Biochemist: How does a binder grip a site where exposed backbone needs hydrogen bonds and greasy side chains lie among charged ones? The target is an HTH luxR-type domain-containing protein from Janibacter, and the binder is a 94-residue minibinder.

Target sequence: MSPADGVAPIRVALLDDCEMVARGVAAMLADHPGRVDLVEADHRLVVAQPVDIALWDAFAPGASAKDRPGAVDDSLVRRTVLYTWDVSSRSVRLAQERHLSGVLSKSASAGRLVDALERIDAGDLVVMGPEHEVTEDWAEGDGWPGRAEGLTRRQSDVVRLVVAGLSNQQIAHACYLSMNSVKSYIRAAYRTMGVSSRSQAVLWGVDHGFRHHRP

Starting binder: GGAVVKVRRSPDGRFLESQLEYRKGRVVIELPQRYPATDPSRPRNDPNDPAVKAYKRMLEAVVERLDSLPEEEIPETAQEALEAAFEYFRRRAQ

Modelled complex:
């Protein structure tokens, strides 16, 4: 798909019987238009239109095995993800038993949630724990190039390798990522950087501190 | 596999915070954790903080274990190992 076609958002359904969670998720995803689109967000536990990812909380009050989400209808839901407060061995085991595409904490920030949804859409199985406090303290060793411009650490790592001349296949190998994850990171990074080609990305990277590792 | 292991003391000194990012094949793990800490008055950026060093060694051992496992065993094993580590260090913090 071309860079213009990469603007199509991931279609998400929230299958949760708590109205406050639904409103919170709607507000969080609304801050990321163009990346994800919350197309269903109510408590009915049934998906009525095609979605890429359904977020389901099997541990919500009132949940039961017989009230399975619309993920049972595979024609409408491509992937189902457990979306719950506590990421634990129990929730991970349930996700694996049900062949879900991940377990995501409801305590995660909007940015981490959207990042995880993009990885899941690319075919990864993601387990993402709760949000920590502000991450500035992790930079006591270093920040990362492009952080000020909006790149996540993982996007920055991928851009560094693009600037270093690695192919997508070489990047996948070097970072222990699937090819789909590499393409997803590149797509998101180019969007943030405002570039549409590898040559532009390399020039951008040189201007933003990606050239010649600093010992 | 590909891994990032970081441990620090929280700004207020009351917690040890960790970040385990791990990837092997299609499996992606991002498990930040927060553990109660002893001695909350200890400076935030002490490079010799023994609690930080111990937690980091524990997470590195978890990574080594995950590297030896097939993809399908990684998510549950990672979560179980971090839960065991949490309980171990929580008891020491009391």
């Amino acid at each position: 798909m071309s860079p213009a076609d990469g603007v199509a958002p991931i279609r998400v359904a929230l299958l949760d019987d708590c109205e406050m969670v639904a409103r919170g998720v709607a507000a969080m995803l609304a801050d990321h238009p163009g990346r994800v689109d919350l197309v269903e967000a109510d408590h009915r536990l049934v998906v009525a239109q095609p979605v890429d990812i359904a977020l389901w909380d099997a541990f919500a009050p009132g949940a039961s095995a017989k009230d399975r989400p619309g993920a049972v209808d595979d024609s409408l839901v491509r992937r189902t993800v457990l979306y719950t407060w506590d990421v634990s061995s129990r929730s991970v085991r349930l996700a694996q038993e049900r062949h879900l595409s991940g377990v995501l904490s409801k305590s995660a920030s909007a940015g981490r949630l959207v990042d995880a949804l993009e990885r899941i859409d690319a075919g990864d199985l993601v387990v993402m724990g709760p949000e920590h406090e502000v991450t500035e303290d992790w930079a006591e060793g270093d920040g990362w190039p492009g952080r000020a411009e909006g790149l996540t650490r993982r996007q920055s790592d991928v851009v560094r390798l693009v600037v270093a001349g690695l192919s997508n296949q070489q990047i996948a190998h070097a970072c222990y990522l699937s090819m789909n994850s590499v393409k997803s990171y590149i797509r998101a990074a180019y969007r943030t950087m405002g570039v549409s080609s590898r040559s532009q990305a390399v020039l951008w990277g040189v201007d933003h501190g990606f050239r010649h590792h600093r010992p | 596999g590909g891994a990032v292991v970081k441990v620090r003391r929280s700004p207020d000194g009351r917690f040890l915070e960790s970040q385990l990012e791990y990837r092997k094949g299609r499996v992606v793990i991002e498990l930040p954790q927060r553990y109660p800490a002893t001695d909350p008055s200890r400076p935030r950026n002490d490079p010799n903080d023994p609690a930080v060093k111990a937690y980091k060694r524990m997470l590195e051992a978890v990574v080594e274990r995950l590297d030896s496992l097939p993809e399908e065993e990684i998510p549950e094993t990672a979560q179980e190992a971090l839960e065991a580590a949490f309980e171990y260090f929580r008891r020491r913090a009391q």

Structural biologist: Every structure and every effect on binding here is a computed judgement, with nothing measured. Initially, the binder's third strand pairs with the target's backbone from L125 to G129. Its first two strands lie against target W138, and its second helix meets the target around S89, V92 and R93. Each step mutates the template, meaning the best binder so far.

Biochemist: What do G to W at position 1 and I to W at position 29 do to affinity?

Structural biologist: Predicted affinity falls sharply, so the template stays. Binder G1, in a loop, has no lasting target contact, while I29 in the third strand rests against target V127. The mutant cannot be placed reliably. Tryptophan may crowd the paired strands, but neither mutation is tested alone.

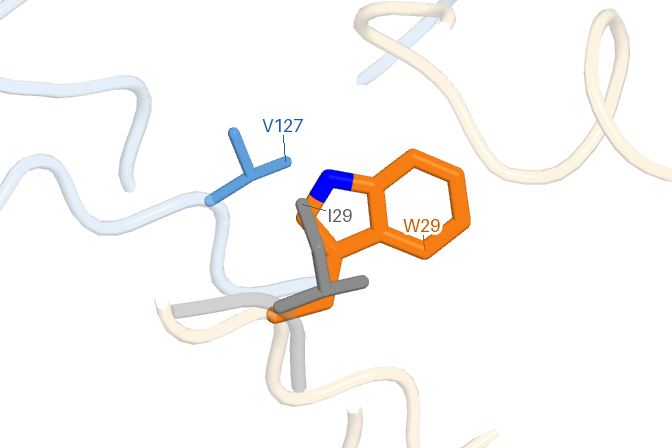
I to W at position 29 beside target V127, overlaid on the template's pose, with the old side chain gray, the new one orange and the target blue. In every panel, a dashed line is a polar contact in that particular model; a bond that most other predictions lack is treated as absent in the text.

Biochemist: With R to Y at position 34 and R to K at position 44, would binding stay the same?

Structural biologist: Yes, about the same by prediction, and neither is kept. In the third strand, binder R34 grazes target H132, whereas tyrosine lies against H132 and R154. In a binder loop, K44 loses the salt bridge that arginine makes with target D137. A gain may offset a loss, or both may matter little.

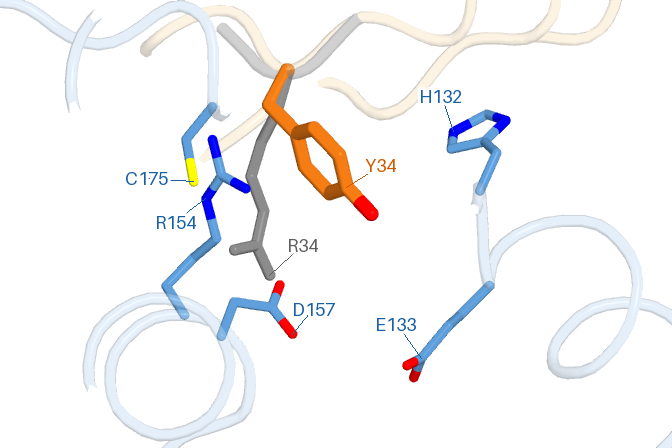
R to Y at position 34, with target residues including H132 and R154.

Biochemist: How do P to W at position 75 and E to Y at position 80 affect the favourability of binding?

Structural biologist: It is predicted to go down, so both are dropped. In the binder's second helix, P75 touches target Q96 and E80 forms a salt bridge with target R93. The mutant has no dependable placement. Losing that charge pair or adding bulky rings could be responsible.

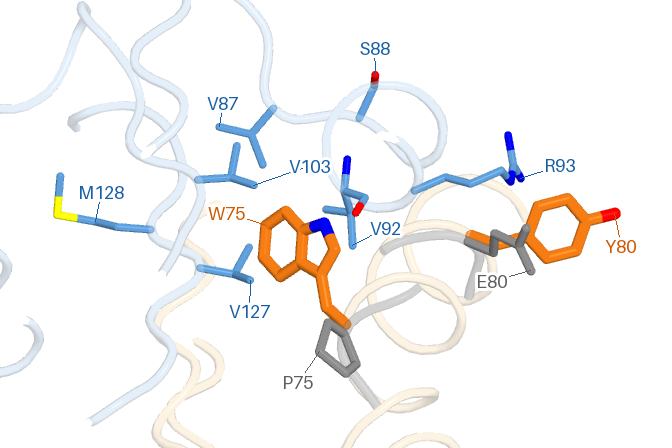
P to W at position 75 and E to Y at position 80, with target residues including V92, R93 and V127.

Biochemist: Evaluate Q to V at position 19 together with P to Q at position 32.

Structural biologist: Predicted affinity increases, and both enter the template. Binder position 19, in the second strand, contacts target W138 either way. In the third strand, P32 rests against target G129 and H132, whereas Q32 hydrogen-bonds through its backbone to H132 and also bonds to that residue's backbone. Glutamine offers a backbone NH and a polar side chain that proline lacks, which may help, though the credit cannot be divided.

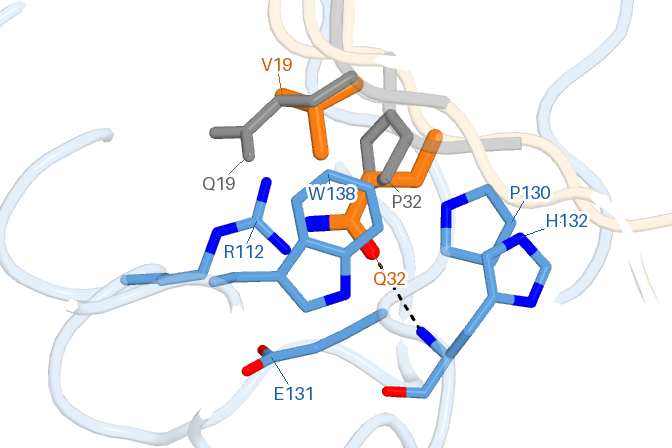
P to Q at position 32 and Q to V at position 19, with target residues including H132 and W138.

Biochemist: Would binding be unchanged by Q to S at position 33 and E to N at position 83?

Structural biologist: Essentially yes, as modelled, so the template stands. Binder position 33, in the third strand, only brushes target H132 with either residue. In the second helix, the shorter N83 loses glutamate's hydrogen bonds to target S89. Binder K6 gains a salt bridge with target D142, which might compensate.

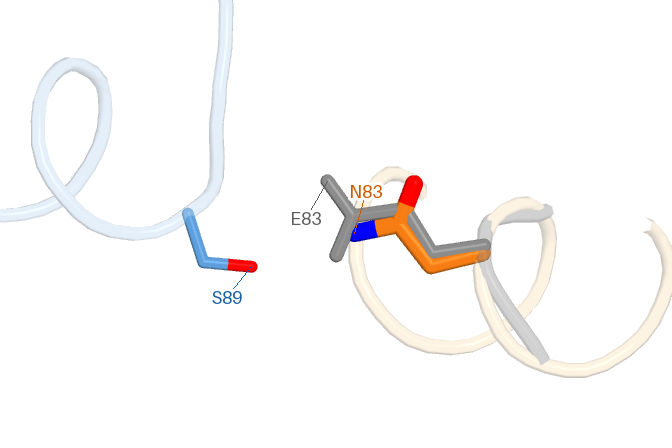
E to N at position 83 beside target S89.

Biochemist: How does favourability respond to I to L at position 29?

Structural biologist: It goes up in the prediction, and L29 is carried forward. Both isomers sit against target V127. Binder L31 now touches V127 too, and the backbone of binder E30 hydrogen-bonds to target R112, while binder P75 leaves target Q96. Moving the side chain's branch away from the backbone may let the strand settle more comfortably.

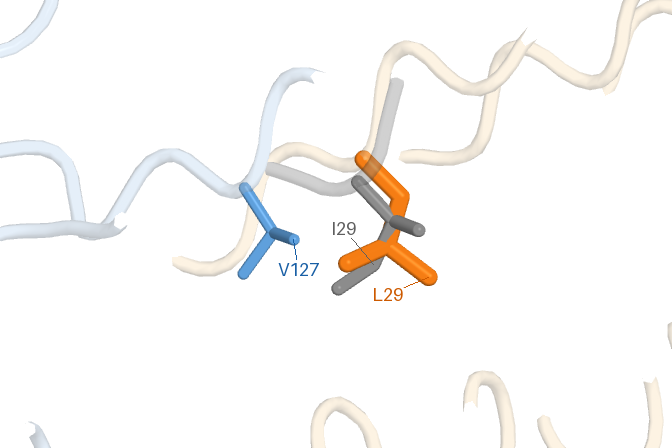
I to L at position 29 beside target V127.

Biochemist: What is the effect on affinity of G to W at position 25?

Structural biologist: Computed affinity drops steeply, so glycine stays. This binder loop residue makes no persistent target contact, and the mutant's placement is too uncertain to explain the loss. Glycine allows backbone angles that other residues resist, so perhaps the turn into the third strand needs it, or simply lacks room for an indole.

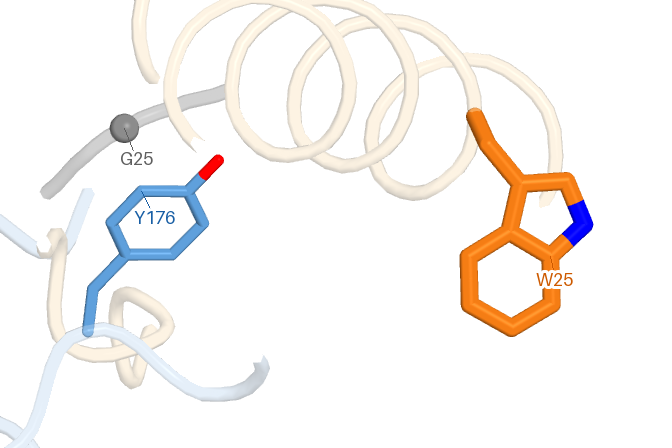
G to W at position 25, with target Y176.

Biochemist: If E to L at position 76 were the only difference from the template, would binding remain the same?

Structural biologist: No, it is expected to increase, and L76 joins the template. In the second helix, glutamate lies against target R93 and forms a salt bridge with it. Leucine gives up the charge but touches target S89, V92 and R93. Covering this patch with hydrocarbon seems worth more than an ion pair that competes with water. The gain comes despite binder L31 leaving target V127 and binder E72 losing its backbone hydrogen bond to target Q96.

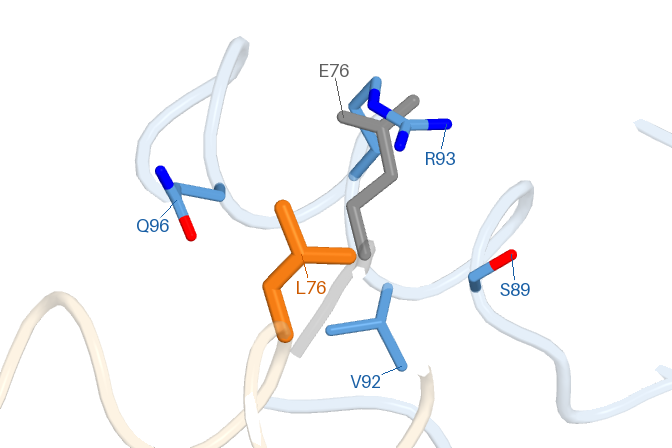
E to L at position 76, with target S89, V92, R93 and Q96.

Biochemist: How is favourability affected by V to K at position 19 and R to K at position 26?

Structural biologist: It is predicted to be largely unaffected, and neither is retained. Binder K19 still meets target W138, plausibly through its methylene chain. Loop position 26 bonds to target L125 backbone to backbone, which either residue can do. Elsewhere, binder L31 regains target V127, while binder R8 loses a salt bridge that it makes with target D137 in the template.

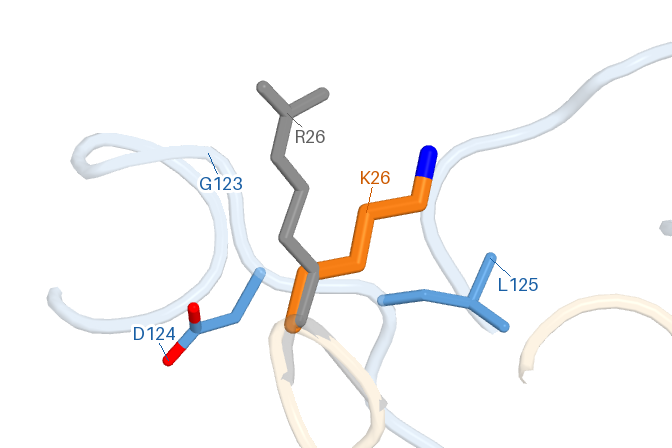
R to K at position 26, with target G123, D124 and L125.

Biochemist: Evaluate L to M at position 29.

Structural biologist: There is no discernible effect on predicted affinity, so leucine remains. Methionine also lies against target V127, although the binder shifts, parting its R8 from target D137 and its V28 from target V126. Like leucine, methionine is hydrophobic and unbranched at the beta carbon, which may be what suits this position.

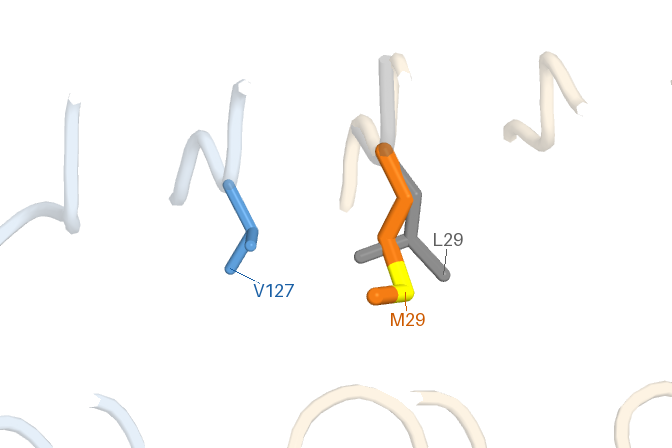
L to M at position 29 beside target V127.

Biochemist: With E to H at position 30 and Q to M at position 79, would binding hold level?

Structural biologist: No, modelled binding strengthens, and both pass into the template. The binder shifts. In its third strand, H30 gives up glutamate's salt bridges with target R112 and R119 but keeps the backbone bonds to V127 and G129 and the contact with M128. In its second helix, M79 keeps glutamine's contacts with target S88, S89 and V92 and adds V87. Better nonpolar coverage is a plausible cause, but either mutation could be responsible.

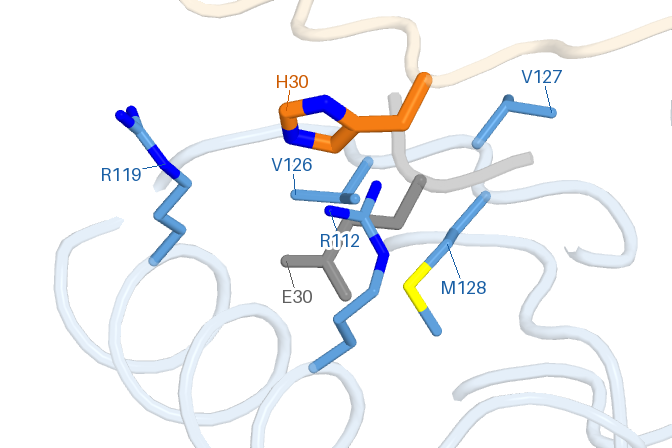
E to H at position 30, with target residues including R112, R119 and M128.

Biochemist: What happens to favourability with V to L at position 19 and M to L at position 79?

Structural biologist: It hardly moves in the prediction, so the template is unchanged. The binder repositions, and L19 has no stable hold on target W138. Binder L79 retains target S88, S89 and V92 but misses V87. That suggests neither lost contact is essential.

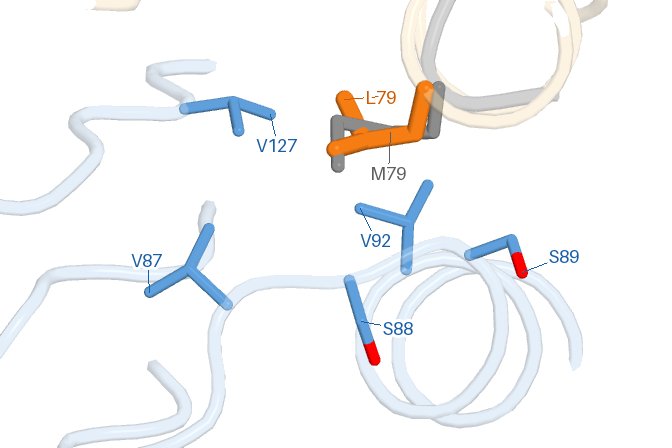
M to L at position 79, with target residues including V87, S88, S89 and V92.

Biochemist: What does R to F at position 34 do to affinity?

Structural biologist: Nothing discernible is predicted, and arginine stays. Both side chains lie against target H132, and a shift brings binder P75 against target L125. As with tyrosine earlier, an aromatic ring here shows no clear advantage.

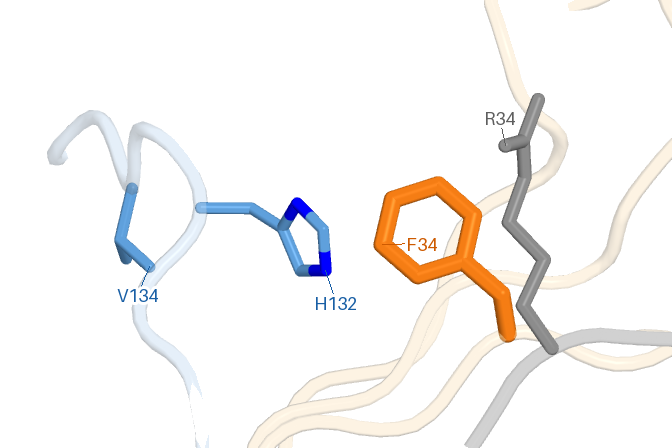
R to F at position 34, with target H132 and V134.

Biochemist: Would binding remain the same with R to F at position 8 and E to W at position 17?

Structural biologist: No, it is predicted to weaken greatly, and both are discarded. Binder R8 and E17, in the first and second strands, lie against target W138, and the mutant has no trustworthy bound arrangement. Long, flexible charged side chains can cover an indole while their tips stay in water. Rigid rings may fit poorly or disturb the binder's sheet, though the blame cannot be assigned to either one.

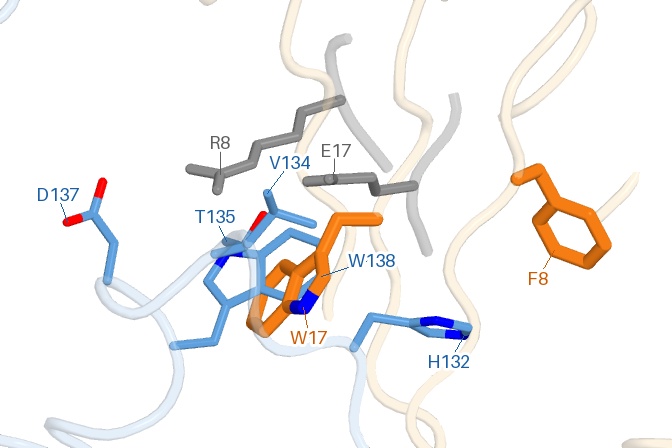
E to W at position 17 and R to F at position 8, with target residues including V134, D137 and W138.

Biochemist: How do V to D at position 28 and Q to R at position 33 affect favourability?

Structural biologist: Computed favourability is about level, so neither is adopted. In the third strand, V28 touches target R119, D124 and V126. With the binder shifted, aspartate keeps the backbone bonds to target L125 and V127 and forms a salt bridge with R119, but sits near the negative D124. Attraction and repulsion may cancel. Binder position 33 still only skims target H132.

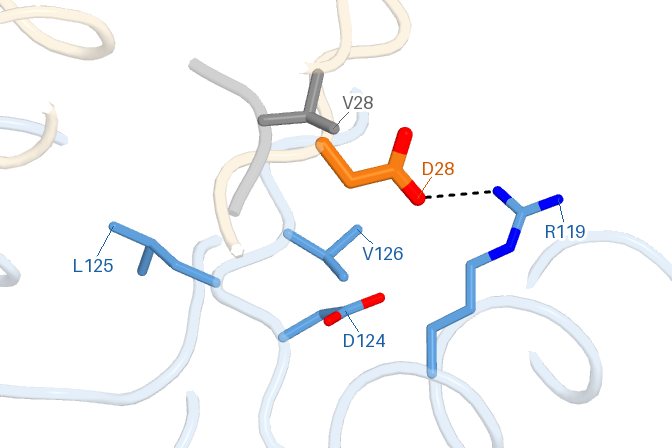
V to D at position 28, with target R119, D124, L125 and V126.

Biochemist: Evaluate the effect of V to I at position 19.

Structural biologist: Predicted affinity shows no clear change, and valine is kept. The binder shifts, but isoleucine meets target W138 as valine does, so the extra carbon apparently adds little.

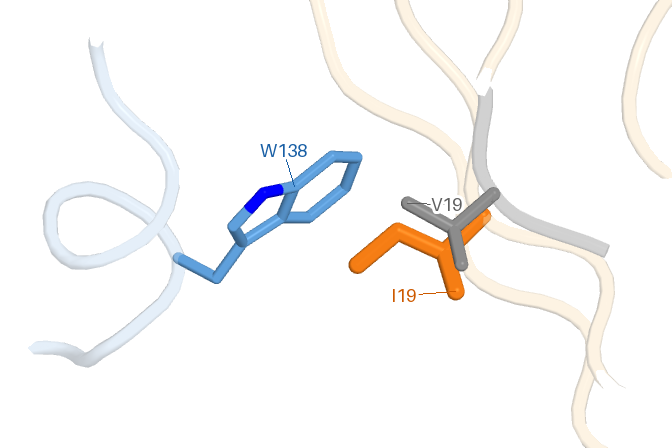
V to I at position 19 beside target W138.

Biochemist: Which design comes out best overall?

Structural biologist: The template carrying V19, L29, H30, Q32, L76 and M79. Its predicted binding is far better than that of the starting design, and its interface is modelled with confidence.

Final binder: GGAVVKVRRSPDGRFLESVLEYRKGRVVLHLQQRYPATDPSRPRNDPNDPAVKAYKRMLEAVVERLDSLPEEEIPLTAMEALEAAFEYFRRRAQ

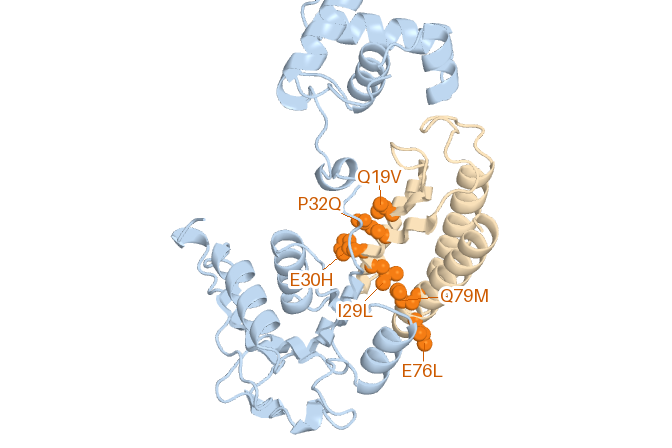
The whole final complex, with the target pale blue, the binder pale orange and the side chains that differ from the start as orange spheres.

Biochemist: So what does this target want from a binder?

Structural biologist: The predictions favour backbone pairing from binder positions 26, 28 and 30 to target L125, V127 and G129, with some latitude in those side chains. They prefer leucine or methionine at 29 against target V127. Glutamine at 32, bonding to target H132, and histidine at 30 each belong to a favourable pair of mutations.

On the binder's second helix, they favour leucine at 76 and accept methionine or leucine at 79, covering target S89 and V92. Alongside, binder E80 pairs with target R93, and binder E83 makes apparently replaceable hydrogen bonds to target S89. Around target W138, they favour keeping the binder's long, charged R8 and E17, while position 19 tolerates several side chains.

What they disfavour is tryptophan in place of binder G25 and, judging only from paired mutations, large aromatics at 8 and 17, at 29, or at 75 and 80.